User: The target is a BrnT family toxin from Gammaproteobacteria: MDVLFEGFNWDAGNTDKCRSHGVSIREIESALVSNTLVVIPDTKHSKDEGRYFAVCRTAQGRDLFVGFTFRMIAGKKLLRPVTARYMHRKEVKRYEQTQTKI

The starting minibinder is: MSEKEIEEEIKRIAKEFLKENGIDLKEISKNMLAYFIYKVSKFRESSRKVVLRALEIFLEGYRKGGPPAGMEEVLEYLEKLQ

Computed backbone of the complex, before any changes:
């Protein structure tokens, strides 16, 4: 899915949670803005207007799984990460198979 | 100068710089360009010097590790400017 956003929404409510699995904020941001970004609806193949997952790849070649929501702040569409973790290659292949070959 | 006018000038400078250095703009996602502009425009003196320096840093990282590496180095540079 192509999703446009202009930046990120961070505060005390989400920053520590996103770092809890050892992924840095800089790493999360740079991967999410890259061409590797794939956006997937949260929950059971239906879109939740408030919640999404991202699969993306860091500069170091690590695959990330990021749960996020959007926020509109001062006329800007911002991505608000709520969880972030590295993925195993097996898990990545599953998402690649659902998004590829068309 | 309005925030929008500043952002458009940064965008123009960035696109010219990338083109002059042989970077295909398709290699730079729309989200990455938008975020670069957003971050750089936050500096009170978004002078041409800061924009060009950030672009040089992006290019260096890009050549070593692709667009995400370029962006990571830009973010580090901007953090140090604060």
């Amino acid at each position: 899915m192509d999703v446009l956003f202009e930046g990120f929404n961070w505060d005390a409510g989400n920053t520590d949670k996103c770092r809890s699995h050892g992924v840095s904020i800089r790493e999360i941001e740079s991967a999410l803005v890259s061409n590797t970004l794939v956006v997937i609806p949260d929950t059971k193949h239906s879109k939740d207007e408030g919640r999404y997952f991202a699969v993306c790849r860091t500069a170091q070649g690590r695959d990330l799984f990021v749960g996020f929501t959007f926020r509109m702040i001062a006329g800007k569409k911002l991505l608000r990460p709520v969880t972030a973790r590295y993925m195993h290659r097996k898990e990545v292949k599953r998402y690649e198979q659902t998004q590829t070959k068309i | 100068m309005s925030e929008k006018e500043i952002e458009e000038e940064i965008k123009r400078i960035a696109k010219e710089f990338l083109k002059e250095n042989g970077i295909d703009l398709k290699e730079i996602s729309k989200n990455m360009l938008a975020y670069f502009i957003y971050k750089v425009s936050k500096f009170r003196e978004s002078s041409r010097k800061v924009v060009l320096r950030a672009l040089e840093i992006f290019l260096e990282g890009y050549r070593k590790g692709g667009p995400p590496a370029g962006m990571e180095e830009v973010l580090e540079y901007l953090e140090k400017l604060q």

Reply: All structures and effects described here are computed predictions and may differ from real binding.

User: Classify the predicted effect of the binder edits P68V+E72L+E73M on affinity: enhancing, neutral, or detrimental?

Reply: Strongly enhancing, as modelled. In helix 4, P68 touches target A59, while V68 also reaches S30 and T58, plausibly a snugger fit. L72 trades hydrogen bonds to target S30 and Q60 for contact with R26, and M73 makes no lasting contact. Individual contributions are unresolved, but this becomes the working design.

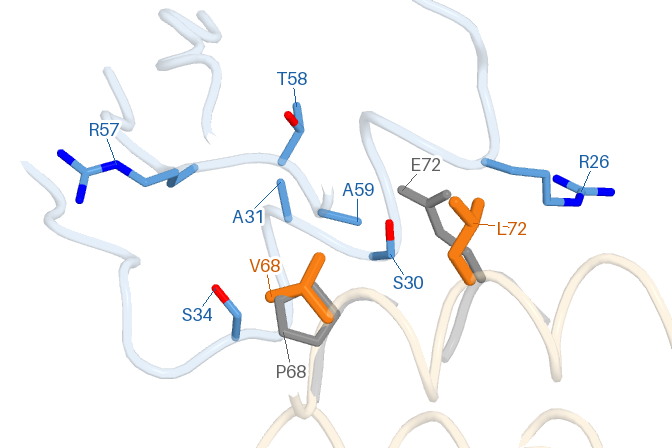
P68V and E72L near target R26, S30, T58 and A59, with old side chains gray, new ones orange and target residues blue. In every panel, a dashed line is a polar contact in that particular model; the text follows the consensus of the predictions, so the two can differ.

User: Should E7G+A34Y+E79L be considered a gain-of-binding variant?

Reply: No, it is predicted to lose heavily, with no reliable placement on the target. The edits remove salt bridges from E7 (helix 1) to target K76 and from E79 (helix 4) to target R26. Tyrosine may also crowd target F5 and E6, which A34 only grazes.

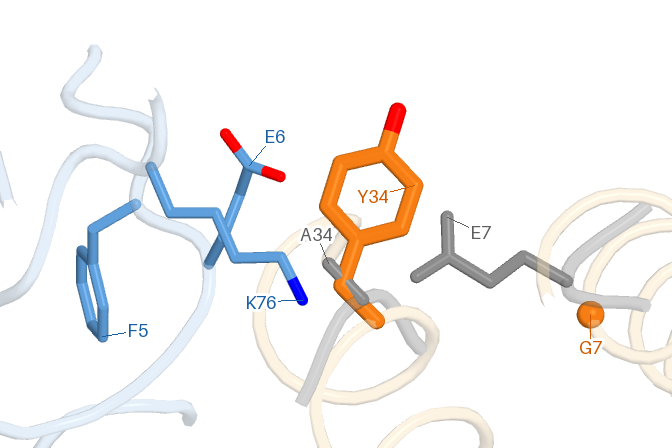
A34Y and E7G with target F5, E6 and K76.

User: How's predicted binding affected by E3W+L72N+L75Y+E79D?

Reply: Very negatively, and no dependable complex emerges. E3 only brushes target K76, but L72, L75 and E79 all meet target R26. Replacing the leucines and shortening the acid probably disrupts the fit around that arginine.

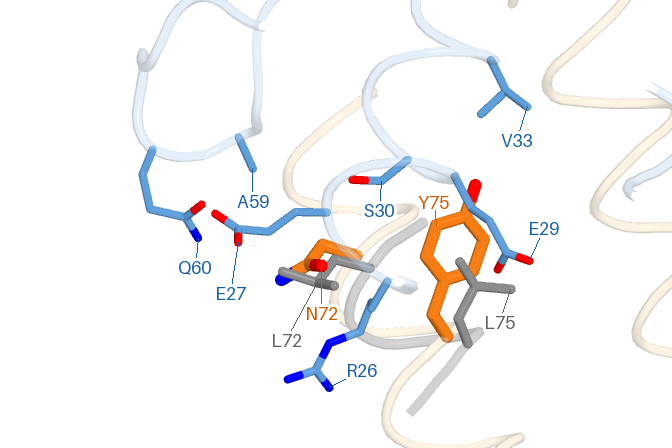
L75Y and L72N near target R26, E29 and S30.

User: Is E7D+S29D+E79R expected to be affinity-enhancing or affinity-reducing?

Reply: Expected to be sharply reducing, with the binder's position left uncertain. The loop residue S29 hydrogen-bonds to the backbone of target V33, a role aspartate may fill poorly. D7 shortens the reach toward target K76, and R79 could repel target R26.

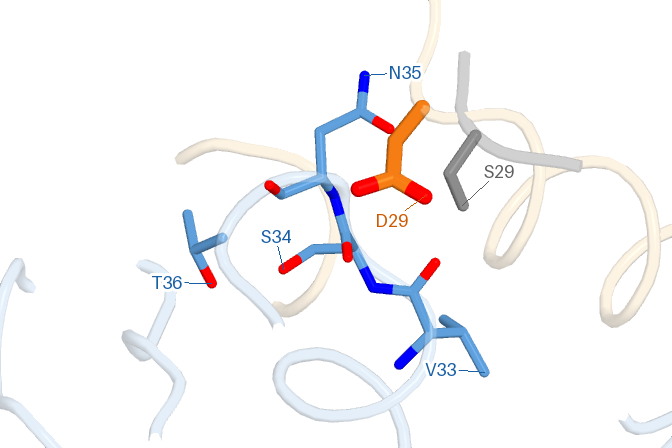
S29D laid onto the earlier design's pose, beside target V33, S34 and N35.

User: Will the target be bound less tightly after K30E+A34L+K39L+L52E?

Reply: No, more tightly in the prediction, so this becomes the working design. The contacts don't explain why. In helix 2, position 30 still rests against target L4 and position 34 still skims F5 and E6, while 39 and 52 stay off the target.

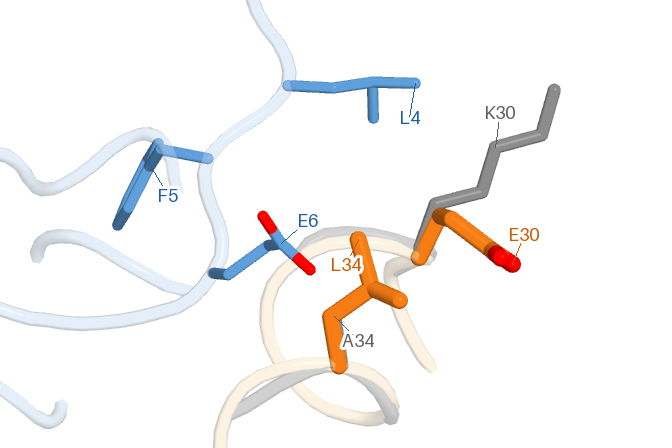
K30E and A34L beside target L4, F5 and E6.

User: Is the modelled effect of E9D+L25E+S47Y+L72E enhancing, neutral, or detrimental?

Reply: Enhancing, and it is the new working design. Only position 72 touches the target. The restored glutamate keeps leucine's contact with target R26, adds S30 and hydrogen-bonds to Q60. That polar fit may outweigh the nearby negative charge of target E27, though the other edits could contribute.

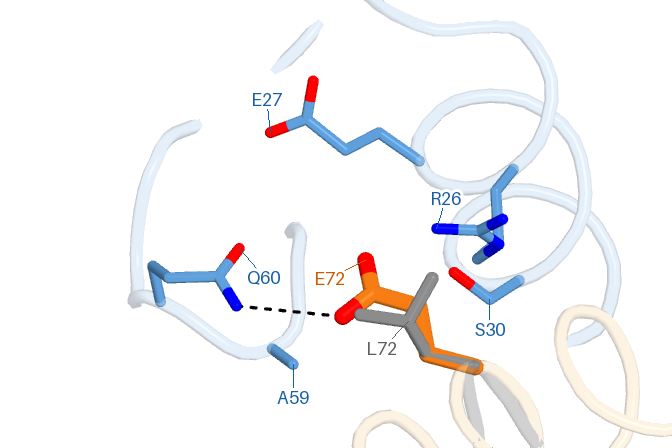
L72E among target R26, E27, S30 and Q60.

User: Does N31Y+L34H+Y35V+Y38Q count as a gain-of-binding variant?

Reply: No, a large loss is predicted, without a credible binding arrangement. All these edits lie in helix 2. N31 hydrogen-bonds to the backbone of target V3 and F5. Y35 lies against target G7, F8 and V33 and hydrogen-bonds to E29, while Y38 contacts E6 and L78. The replacements probably cannot reproduce that network.

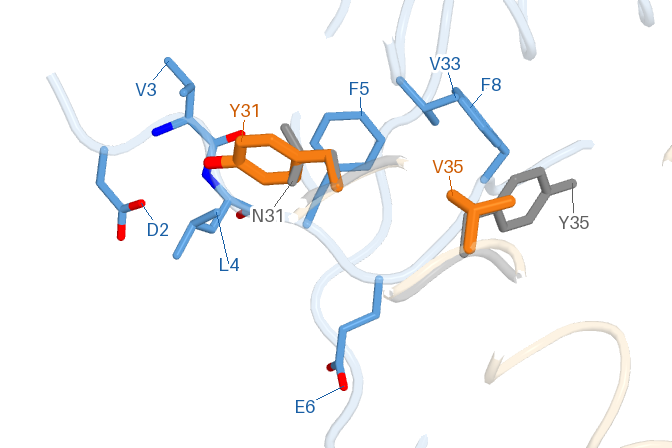
N31Y and Y35V laid onto the earlier design's pose, near target V3, F5, F8 and V33.

User: How does E30R+E72L+L75A+E79L affect predicted binding?

Reply: Very negatively. R30 gains a salt bridge to target D2, but helix 4 gives up the hydrogen bond to target Q60, the salt bridge to R26 and most of L75's packing. Since L72 appears in earlier improved designs, positions 75 and 79 are likelier culprits.

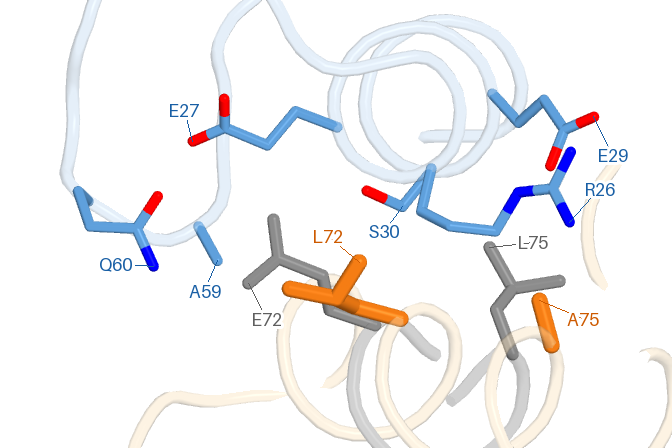
E72L and L75A near target R26, S30 and Q60.

User: Should E7I+I28N+M32V+E72T be expected to enhance or reduce affinity?

Reply: Expected to reduce it greatly, leaving no trustworthy pose. I7 cannot form a salt bridge with target K76, and T72 may be too short for target Q60. M32 makes a backbone hydrogen bond with target V33, and branched valine could distort that part of helix 2.

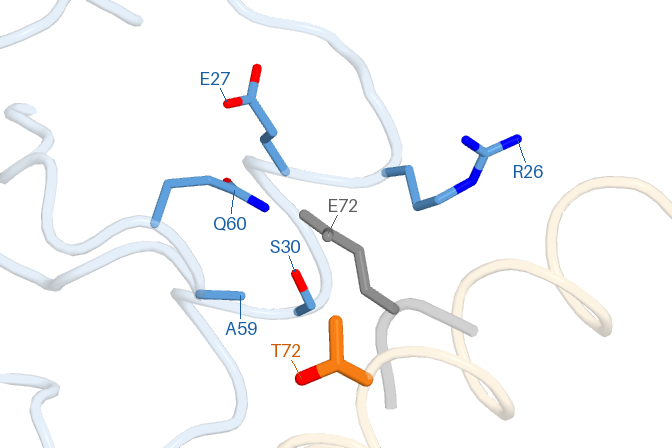
E72T laid onto the earlier design's pose, near target R26, S30 and Q60.

User: Will Y35D+Y38L+E79N loosen the hold on the target?

Reply: Yes, greatly in the prediction, which cannot settle on a complex. D35 swaps the ring against target G7, F8 and V33 for an acid that could repel target E29. Y38's ring and the salt bridge to target R26 go too, so the blame may be shared.

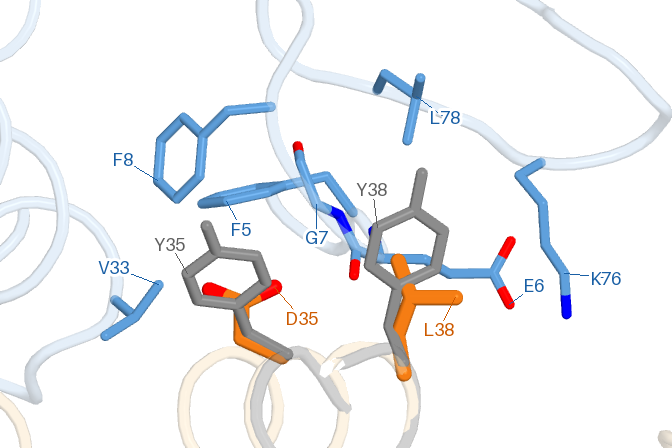
Y35D and Y38L laid onto the earlier design's pose, near target F8, V33 and L78.

User: Classify the computed effect of L34A+Y38R+V51A on affinity.

Reply: Roughly neutral, so the working design stays. A34 settles against target E6, while R38 keeps tyrosine's contact with target L78 but loses E6. Position 51, in helix 3, remains off the interface. These positions seem to have some latitude.

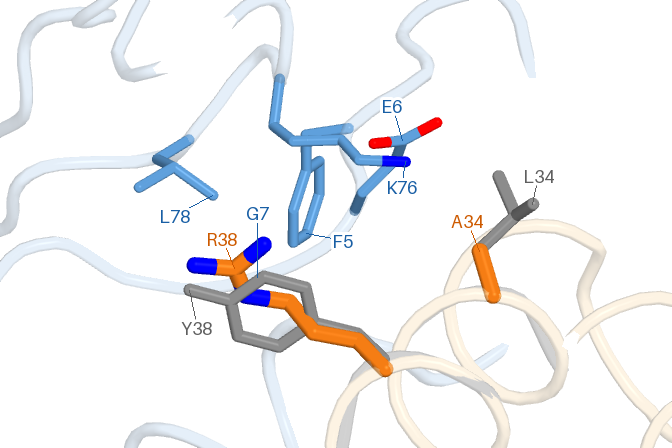
Y38R and L34A beside target E6 and L78.

User: Should I28V+Y38R+V68N be considered a gain-of-binding variant?

Reply: No, it loses predicted binding. N68 hydrogen-bonds to the backbone of target R57 but lacks valine's contacts with S30 and T58. V28 loses a faint touch on target N35, and R38 approaches the like-charged target K76. The previous variant tolerates R38, so lost packing at 68 is a plausible cause.

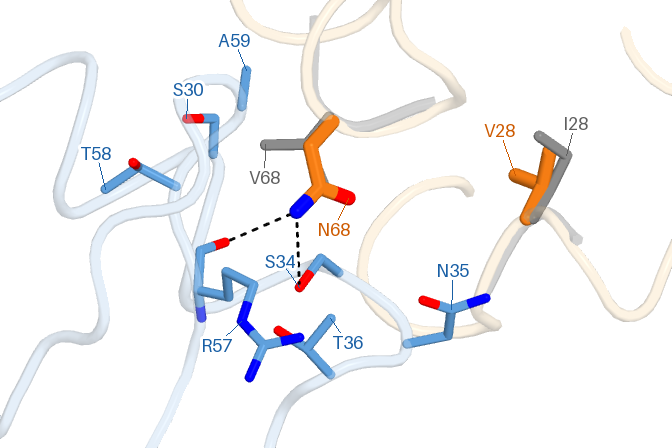
V68N and I28V near target S30, N35, R57 and T58.

User: How's modelled binding affected by E30P+L34A+Y38R+M73A?

Reply: It isn't, really, and the working design stands. P30 and R38 touch the target only lightly, A34 meets target E6, and A73 makes no lasting contact. Binder E3's salt bridge to target K76 and binder E72's contact with R26 disappear, suggesting neither is essential.

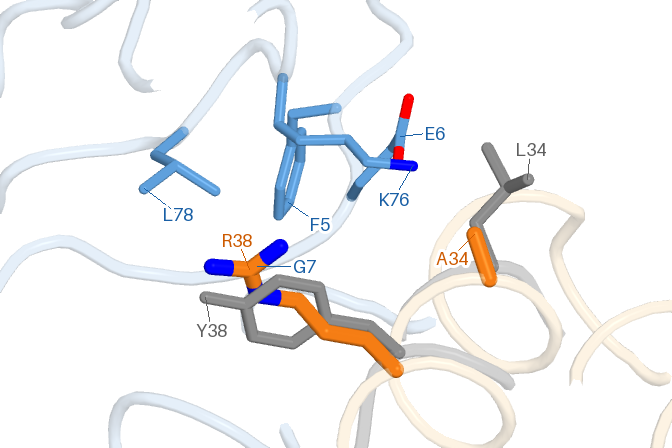
Y38R and L34A with target E6, G7, K76 and L78.

User: Is E7L+L75T+E79L expected to be affinity-enhancing or affinity-reducing?

Reply: Expected to be reducing. The leucines give up salt bridges to target K76 and R26, and T75 loses contact with R26 and S30, leaving only glancing contacts at these positions. The basic target residues appear to prefer acidic partners.

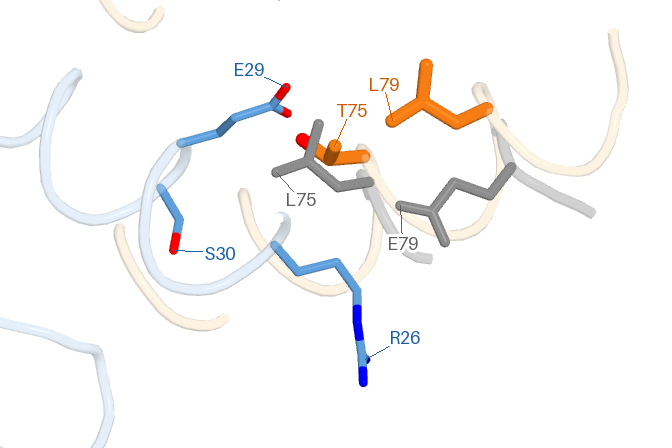
L75T and E79L near target R26, E29 and S30.

User: Will the target be bound less tightly after K26G+Y38E+M71L?

Reply: Yes, less tightly as modelled. E38 gains a salt bridge to target K76 but gives up E6 and L78. G26 keeps the backbone hydrogen bond to target N35, and L71 still touches target S30, though L75 no longer does. Lost packing or a floppier loop may outweigh the new charge pair.

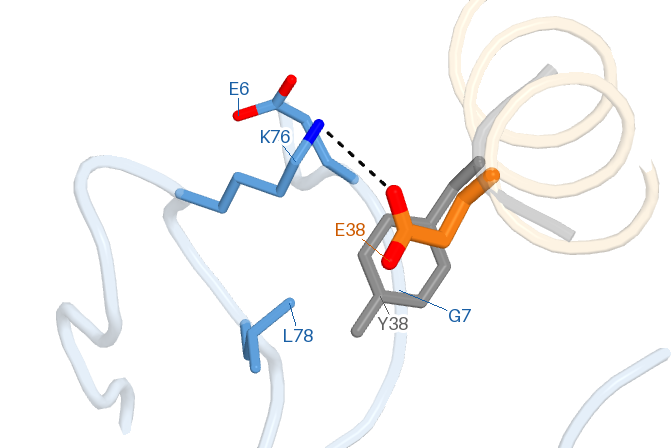
Y38E near target E6, K76 and L78.

User: Would you class N31I+M32W+Y35H+E72Y as enhancing, neutral, or detrimental?

Reply: Strongly detrimental in the prediction, and the binder shifts. I31 retains packing but loses the hydrogen bonds to target V3 and F5. W32 loses the backbone bond to target V33, and the preceding loop loses its bonds to N35. New hydrogen bonds from H35 to target E6 and Y72 to target R26 apparently cannot compensate.

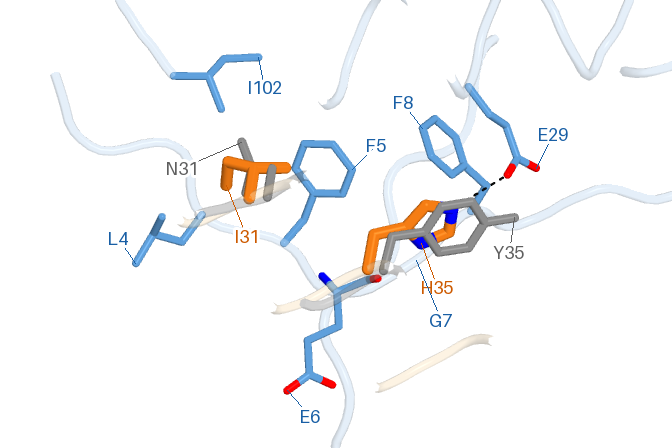
Y35H and N31I beside target L4, F5, E6, F8 and E29.

User: Is Y38R+E72G+L75A+E79R a gain-of-binding variant?

Reply: No, predicted binding falls steeply. G72 loses the hydrogen bond to target Q60, A75 loses target S30, and R79 forfeits the salt bridge to target R26. R38 again sits near target K76, but the stripped face of helix 4 is the likelier cause.

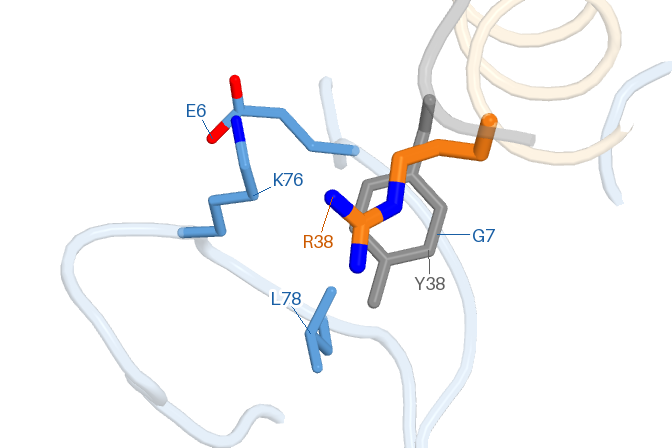
Y38R beside target E6, G7, K76 and L78.

User: Which design comes out best, and what does this target want?

Reply: The working design reached with E9D+L25E+S47Y+L72E is best, with a confidently modelled interface and far better predicted binding than the start. It also carries P68V+E73M and K30E+A34L+K39L+L52E.

Its sequence is: MSEKEIEEDIKRIAKEFLKENGIDEKEISENMLLYFIYLVSKFRESYRKVVERALEIFLEGYRKGGPVAGMEMVLEYLEKLQ

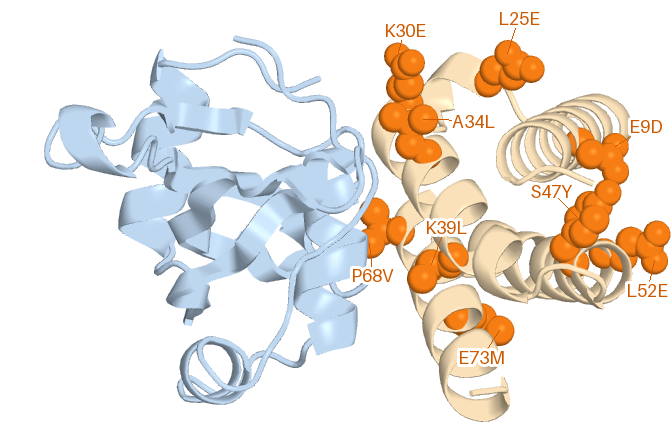
The final complex, with the target pale blue, the binder pale orange and side chains that differ from the start as orange spheres.

The predictions favor keeping binder S29, N31 and M32 for their hydrogen bonds to the target backbone at V3, F5 and V33, and Y35 for its ring against target F8 and hydroxyl toward E29. On helix 4, they favor a compact hydrophobic residue at 68, leucine at 75 and probably glutamate at 72. Binder E7 and E79 supply long acidic partners for target K76 and R26. Positions 30, 34 and 38 are more forgiving.

Because the edits come in groups, these preferences are inferences. The predictions argue against bulky replacements at 31 and 32, shrinking 35 or 75, and removing or reversing the charge facing target R26.